Engineer: How does an antibody grip a site that mixes oily side chains with charged ones, when covering a charge without a partner costs energy? The target is a bacterial ATP-dependent endonuclease, possibly one domain of it.

Target sequence: MHPYESMPDLAQFLGELGYAGYRELGIEKVLLVEGPSDARTVRQFLRKHGKENFSLVLPLGGSALINPNAESELAEVQRISGHVFALVDSERNSPADPVPGDRLAFQQVCARLGINCRILDRRSLDNYLSDAAIKRIKGDNYRALEAYESLSHLSPAWSKAENWRIAMEMNKSDLDGTDLGAFFEAL

Starting Fv: VH: EVQLVESGGGLVQPGGSLRLSCVASGFFIRLYEMNWVRQAPGKGLEWLSYIIGPRDYTYYADSVKGRFTISRDNAKNSMYLQMNSLRAEDTAVYYCVRFNEGLIVTKEPPFTLSWGQGTLVTVSS VL: DIVMTQSPLSLPVTPGEPASISCRSSQSLLLDRKNYLDWYLQKPGQSPQLLIYLASTRASGVPDRFSGSGSGTDFTLKISRVEAEDVGVYYCMQAQEHITFGQGTRLEIK

Predicted starting complex, target first:
Amino acid sequence: MHPYESMPDLAQFLGELGYAGYRELGIEKVLLVEGPSDARTVRQFLRKHGKENFSLVLPLGGSALINPNAESELAEVQRISGHVFALVDSERNSPADPVPGDRLAFQQVCARLGINCRILDRRSLDNYLSDAAIKRIKGDNYRALEAYESLSHLSPAWSKAENWRIAMEMNKSDLDGTDLGAFFEAL
Amino acid sequence: EVQLVESGGGLVQPGGSLRLSCVASGFFIRLYEMNWVRQAPGKGLEWLSYIIGPRDYTYYADSVKGRFTISRDNAKNSMYLQMNSLRAEDTAVYYCVRFNEGLIVTKEPPFTLSWGQGTLVTVSS
Amino acid sequence: DIVMTQSPLSLPVTPGEPASISCRSSQSLLLDRKNYLDWYLQKPGQSPQLLIYLASTRASGVPDRFSGSGSGTDFTLKISRVEAEDVGVYYCMQAQEHITFGQGTRLEIK
């Protein structure tokens, strides 16, 4: 099995409906995210900002995007809408760490295609979840991550599968002053 | 209008296999979480499995894990349930079910379900 | 899994009289000030149909004799005057994790 070749072909997934099909559904924006947990979580944040309607949120599978075919696959997304955005984790462990090369390469592909790619200031989407919402969902033994802290190192740690429930419990204002909040405001 | 039509039910002996199909119309299955739910005669509803795209992530109830496989063909707007090593307790009406929260907004109320008519599977010697 | 527990499981009712069905979930269904609890009716020979969503909102076309209430982990479906057409099995349902259902309450006319 080839990890990068085993992912579903995004172009095939999108193309079989046809560009006109997506337009008939009223899709105005396409938001590309790394995984299915991210997609569900981001939809809750779109809801908090009144932006969920007419937005298609597609999980892309991260590192599979750093292959020779990524540009042609992403170009098919542009056929759905002229308003394509991407939101990806920085994967940084500190504010001093450089953004990993695969993230920068993906951003460069997006730039060539006219896709607005936001690499998060904090380590990942997990690091934007509020302490209050985490405690309401998981209980008082849990706490929010620091900006560059890995969820896998937290004790106790919640599952990424629960991020969307935590995001749903948050308020829009919990993202005030963050790059993530600004991203949703600008959509 | 949303329609889900199951087929492929029938009589099968214990240890046998059967493949159920669900053809959807009025929406594109690739944009939604799709589920299988069954109901044994005179019994309640039991969730079995779901699939969600674009990478076709799948999840299974413990009662069927390892024996049943959910899949779909987005080009045919169809979903399938491959059932192997069938047992008498698998006798049920099998429903194709759309979860009404997906990758896009629907007209349906959030966190609700749209149901097919069901197909009967009888496992009997 | 979120376990959904209904009572009673069997509910014989005289036509014209009220009926009440309880549902308890193993964890709170309250998210963002809304209770994500649905009620379904399965009439004989039919697929389940939505009666109530968000704990208390009637689905389109559902008569106002049906009402839902409750919050958190405890929910109630009430029928103010049972009619012959209300016969069937009533299920509570949640979908915050994968879908889970209550055991069902079979409503029958005495």

Analyst: It has to match each patch with suitable chemistry. All structures and binding outcomes here are computed, not measured. Numbering runs sequentially along each chain, and binder residues carry the label VH or VL.

Engineer: Trial 1 combines VH Ile104→Tyr and VL Arg33→Ile. What happens?

Analyst: The pair is predicted to be very harmful. VH Ile104 in CDR-H3 rests on target Leu25 and Ile27, while VL Arg33 only grazes target Asn171. The variant has no reliable pose. Tyrosine may be too bulky for that aliphatic patch, but neither mutation is tested alone.

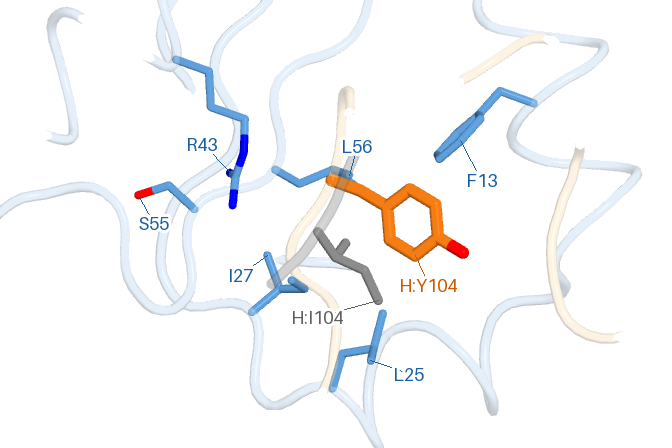
VH Ile104→Tyr near target Leu25 and Ile27, with the old side chain gray, the new one orange and target residues blue. Only one of the repeated predictions is pictured each time, with dashes for its possible hydrogen bonds; a bond that most other predictions lack is treated as absent in the text.

Engineer: What about VH Leu31→Phe with VH Pro54→Met in trial 2?

Analyst: That is a poorer predicted binder. VH Pro54 in CDR-H2 lies against target Phe13 and Pro59, and VH Leu31 brushes target Tyr22, Leu25 and Leu56. The new contacts are uncertain, but both replacements are larger and nonpolar, so shape may matter more than oiliness.

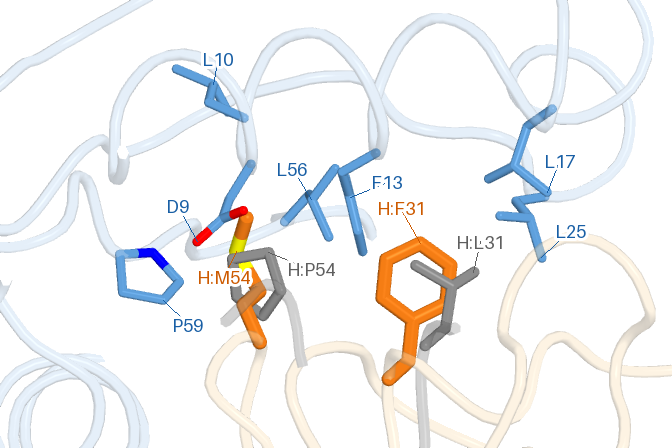
VH Pro54→Met and VH Leu31→Phe near target Phe13, Leu25 and Pro59.

Engineer: Trial 3 has VH Phe28→His and VL Glu97→Trp.

Analyst: It is predicted to bind better and becomes the running best. VH His28 in CDR-H1 keeps the phenylalanine's contacts with target Leu17 and Leu25. In CDR-L3, VL Glu97 has no steady partner, whereas tryptophan lies against target Arg165. Aromatic rings suit arginine's flat, charged end, which could explain the gain, though the mutations come together.

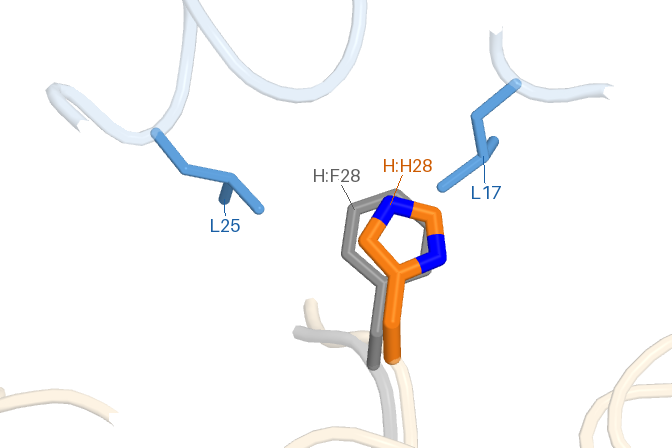
VH Phe28→His beside target Leu17 and Leu25.

Engineer: And trial 4, with VH Arg55→Gly, VH Asp56→Ser and VL Asp32→Asn?

Analyst: It scores far below the running best, with no dependable pose. VH Arg55 offers a salt bridge to target Glu73 and a hydrogen bond to the target Leu60 backbone, and VL Asp32 pairs with target Lys48. Neither replacement can form a salt bridge, which may contribute. VH Asp56 has no lasting contact.

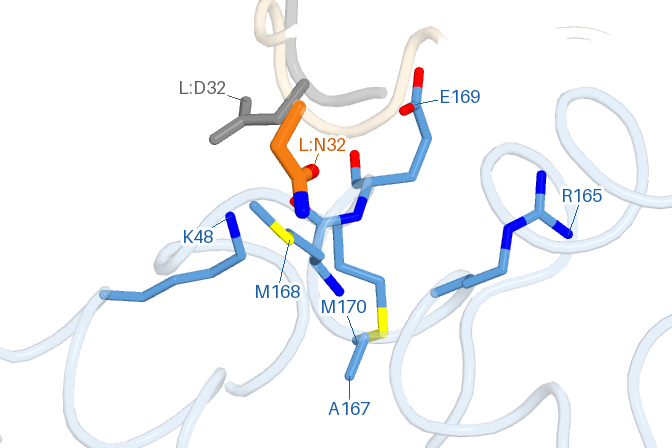
VL Asp32→Asn laid onto the earlier design's pose, near target Lys48, Met168 and Glu169.

Engineer: How do VH Arg30→Asn and VL Tyr36→Ala fare in trial 5?

Analyst: They are expected to hurt badly. VH Arg30 leans on target Phe13 and hydrogen-bonds to the backbone there and at target Leu14, while VL Tyr36 covers target Met168. The variant cannot be placed with confidence. Both replacements are shorter, so lost reach is one possible cause.

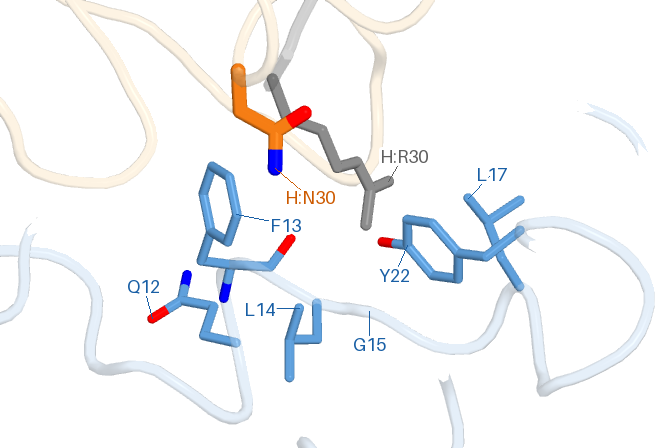
VH Arg30→Asn laid onto the earlier design's pose, near target Phe13 and Leu14.

Engineer: Trial 6 brings VH Gly53→Pro, VH Gly102→Asp and VL Ala95→Leu.

Analyst: The result is a much poorer predicted binder, without a settled pose. VH Gly102 hydrogen-bonds through its backbone to target Arg43. VH Gly53 skims target Phe13 and Pro59, and VL Ala95 skims target Arg40. Enlarging these small residues may crowd the interface or strain the loops.

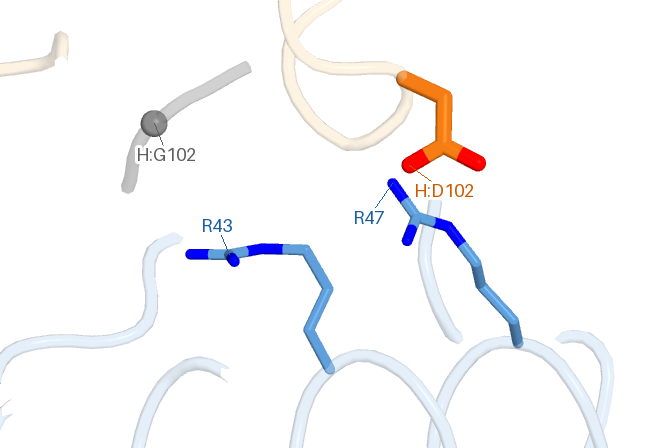
VH Gly102→Asp laid onto the earlier design's pose, near target Arg43 and Arg47.

Engineer: What comes of VH Arg30→Met, VH Pro110→Phe and VL Asp32→Asn in trial 7?

Analyst: The set is predicted to be helpful, and all three carry forward. VH Met30 gives up arginine's hydrogen bonds but spreads across target Phe13, Glu16 and Leu17, a largely oily patch that suits its flexible, nonpolar chain. VL Asn32 loses the bridge to target Lys48 yet still touches target Met168 and keeps its backbone bond to target Glu169. That bridge looks dispensable, which casts more suspicion on the VH mutations in trial 4.

Neither residue at VH 110 steadily touches the target, but nearby VH Val105 gains contacts with target Arg47 and Ser55, and VH Thr106 gains a backbone bond to target Arg47. The loop may be reseating, though no single mutation can take the credit.

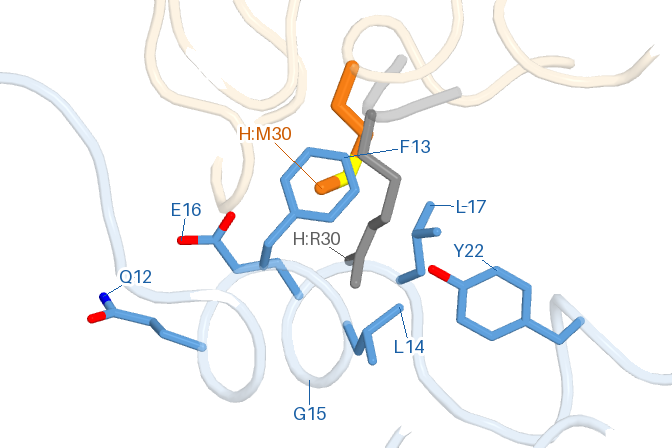
VH Arg30→Met beside target Phe13, Glu16 and Leu17.

Engineer: Trial 8 is VH Arg55→Asp, VH Phe99→Tyr and VH Leu103→Trp.

Analyst: It is predicted to bind far worse, and no trustworthy pose emerges. VH Leu103 touches target Phe13 and bonds backbone to backbone with Val57 in a target strand. Tryptophan's bulk could disturb that pairing. VH Arg55 now just brushes target Met7 and Gly61, and VH Phe99 target Arg40, but either mutation could contribute.

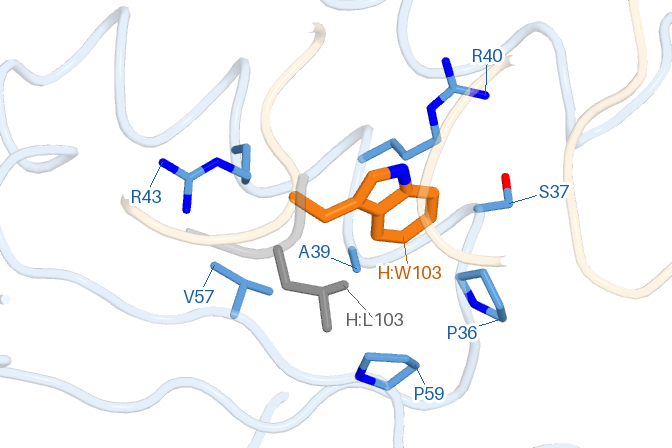
VH Leu103→Trp near target Arg43, Val57 and Pro59.

Engineer: How about VH Tyr57→Asn, VH Thr106→Val and VL Tyr36→Ser in trial 9?

Analyst: Together they are predicted to be harmless but no improvement, so the running best stays. VH Val106 keeps the bond to target Arg47, as a backbone interaction allows. VH Asn57 retains little of tyrosine's contact with target Pro36, and VL Ser36 lets go of target Met168. New contacts may compensate: VH Glu101 meets target Arg43, and VL Trp97 meets target Glu162. Neither tyrosine appears essential here.

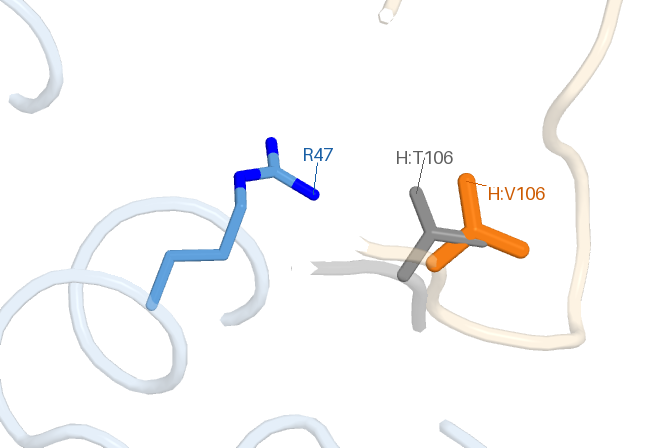
VH Thr106→Val beside target Arg47.

Engineer: Trial 10 tries VH Arg55→Leu, VH Tyr57→Arg and VL Asn32→Phe.

Analyst: This variant scores far below the running best and has no clear placement. Before the mutations, VH Arg55 grazes the target, VH Tyr57 rests on target Pro36, and VL Asn32 sits by target Met168 and Glu169. Phenylalanine might crowd that last spot, but these contacts do not identify a cause.

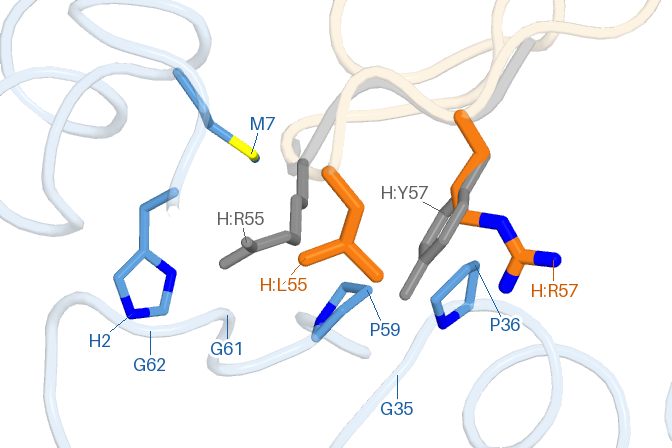
VH Arg55→Leu and VH Tyr57→Arg laid onto the earlier design's pose, near target Met7, Pro36 and Gly61.

Engineer: And VH Leu103→Phe, VH Thr106→Glu and VL Leu31→Lys in trial 11?

Analyst: A large loss is expected, and the pose is unresolved. VL Leu31 in CDR-L1 nestles against target Trp164, Arg165, Met168 and Glu169, where lysine would bring charge onto a partly oily surface. An aromatic ring again replaces VH Leu103 beside target Val57, and glutamate might unsettle the VH 106 backbone bond to target Arg47.

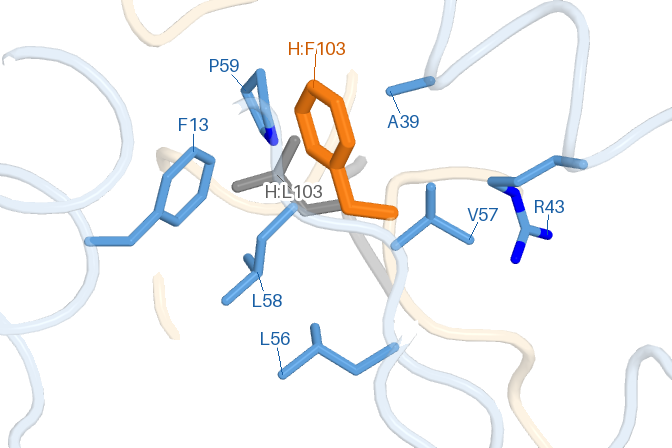
VH Leu103→Phe near target Phe13, Leu56 and Val57.

Engineer: Trial 12 pairs VH Lys107→Leu with VL Trp97→Val.

Analyst: They are expected to hurt. VH Lys107 lies against target Glu52, a favorable match of charges, whereas leucine only skims target Glu52 and Asn53. VL Val97 still meets target Arg165, but without an aromatic face. Either loss could matter.

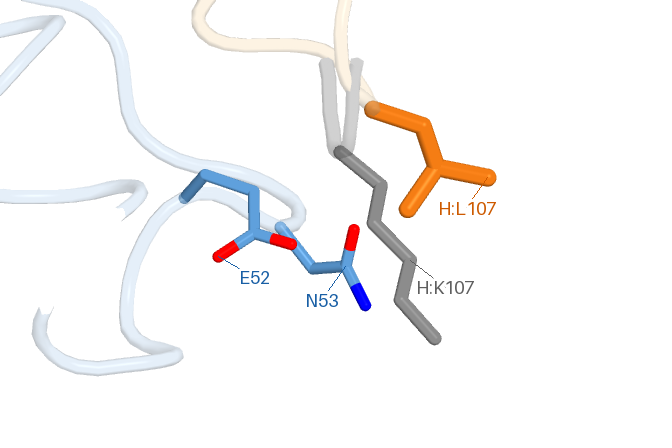
VH Lys107→Leu near target Glu52 and Asn53.

Engineer: What do VH Gly102→Glu and VH Pro109→Glu do in trial 13?

Analyst: The design is predicted to bind worse. VH Glu109 keeps proline's contacts with target Arg47 and Met168 and adds a salt bridge to that arginine. However, VH Glu102 loses glycine's backbone bond to target Arg43 and hardly reaches it. Loop geometry may count for more than the added charge pair.

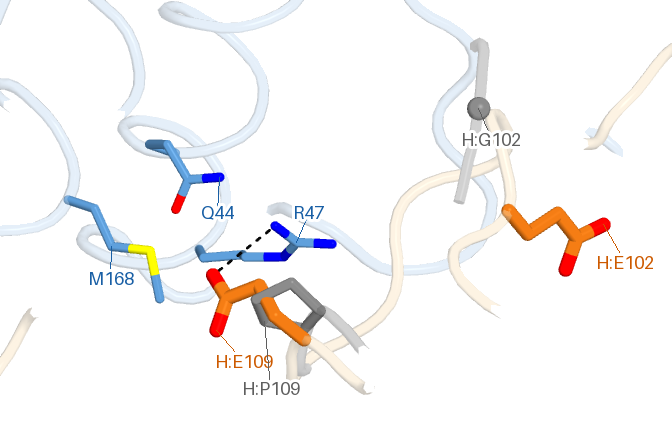
VH Pro109→Glu and VH Gly102→Glu near target Gln44, Arg47 and Met168.

Engineer: Trial 14 uses VH Glu101→Trp and VL Leu31→Gly.

Analyst: These are predicted to be very harmful, leaving no credible pose. Tryptophan cannot replace the salt bridge from VH Glu101 to target Arg47, and glycine removes the side chain seated against target Trp164 and Met168. Both are plausible causes.

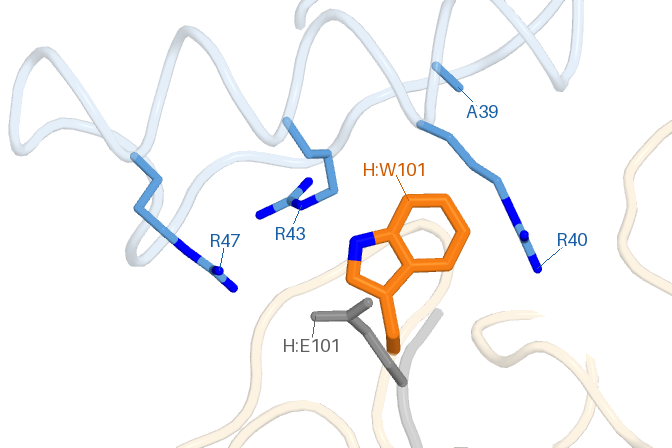
VH Glu101→Trp near target Arg40, Arg43 and Arg47.

Engineer: What about VH Leu31→Gly with VH Thr106→His in trial 15?

Analyst: That makes a far poorer predicted binder, whose position is uncertain. VH Leu31 now rests on target Leu17, and glycine would leave a gap. VH Thr106 bonds to target Arg47 through its backbone. Valine preserves that bond, but histidine lacks the branched shape those two share and may fit less well.

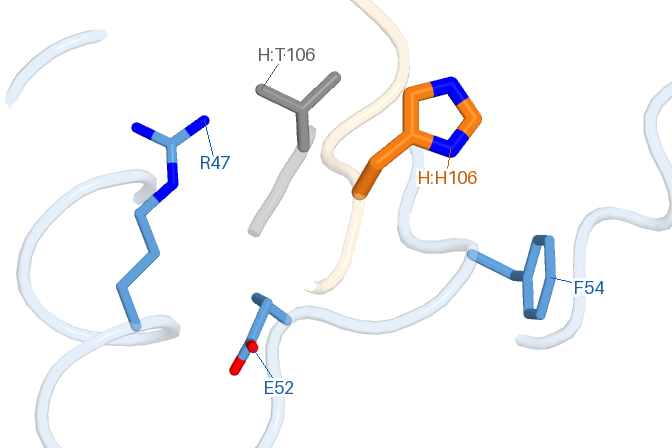
VH Thr106→His near target Arg47, Glu52 and Phe54.

Engineer: Trial 16 combines VH Met30→Val, VH Gly53→Met and VH Pro54→Phe.

Analyst: It scores far below the running best, with no convincing pose. VH Met30 and VH Pro54 both touch target Phe13. Valine may be too short and phenylalanine too large to take their places. VH Gly53 makes no steady contact, but methionine could reshape its loop.

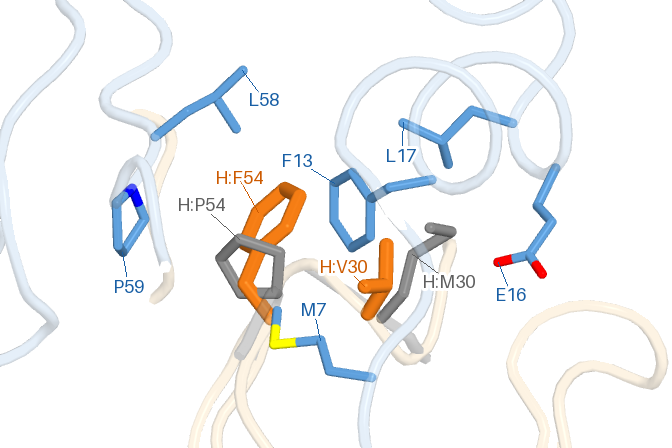
VH Pro54→Phe and VH Met30→Val laid onto the earlier design's pose, near target Phe13, Leu17 and Pro59.

Engineer: And trial 17, with VH His28→Phe and VL Tyr36→His?

Analyst: The pair is expected to help and becomes the running best. VH His28 by now touches only target Leu17, while the restored phenylalanine also reaches target Leu25, a natural fit for a nonpolar ring. VL His36 keeps only a slight contact with target Met168. The recovered packing may explain the gain, though it is not isolated.

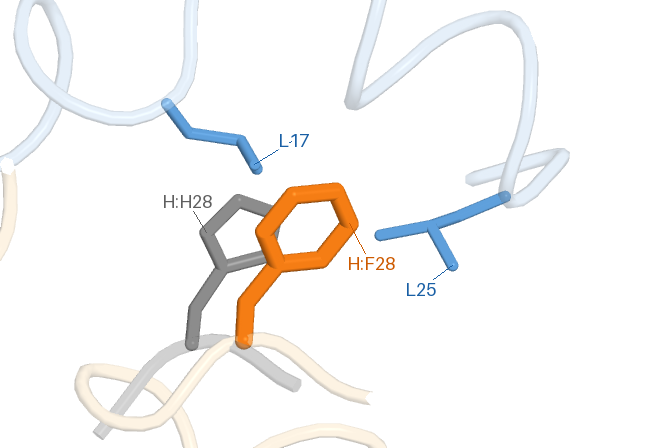
VH His28→Phe beside target Leu17 and Leu25.

Engineer: Which design comes out best overall?

Analyst: The one from trial 17. It is predicted to bind far better than the start, with moderate confidence in its interface. It carries VH Arg30→Met, VH Pro110→Phe, VL Asp32→Asn, VL Tyr36→His and VL Glu97→Trp.

Final Fv: VH: EVQLVESGGGLVQPGGSLRLSCVASGFFIMLYEMNWVRQAPGKGLEWLSYIIGPRDYTYYADSVKGRFTISRDNAKNSMYLQMNSLRAEDTAVYYCVRFNEGLIVTKEPFFTLSWGQGTLVTVSS VL: DIVMTQSPLSLPVTPGEPASISCRSSQSLLLNRKNHLDWYLQKPGQSPQLLIYLASTRASGVPDRFSGSGSGTDFTLKISRVEAEDVGVYYCMQAQWHITFGQGTRLEIK

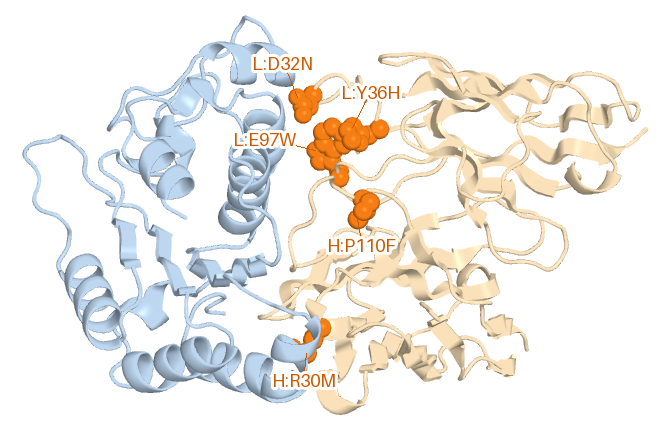
The final complex, with the target pale blue, the binder pale orange and side chains that differ from the start as orange spheres.

Engineer: So what does this target want from a binder?

Analyst: The predictions favor well-fitted nonpolar side chains over target Phe13, Leu17, Leu25 and Ile27, supplied by VH Phe28, Met30, Pro54 and Ile104. In CDR-H3, they favor VH Leu103 and Val105 pairing their backbones with target Val57 and Ser55, and a compact, branched residue at VH 106. The modelled charge partners are VH Glu101 for target Arg47, VH Lys107 for target Glu52, and VH Arg55 for target Asp9. Around target Trp164 and Arg165, they favor VL Leu31, the hydrogen-bonding VL Gln96 and an aromatic ring at VL 97.

They disfavor enlarging VH Gly53, Pro54, Gly102 or Leu103, replacing VH Arg55, and putting charge or glycine at VL 31. Because every trial combines mutations, each of these preferences remains an inference.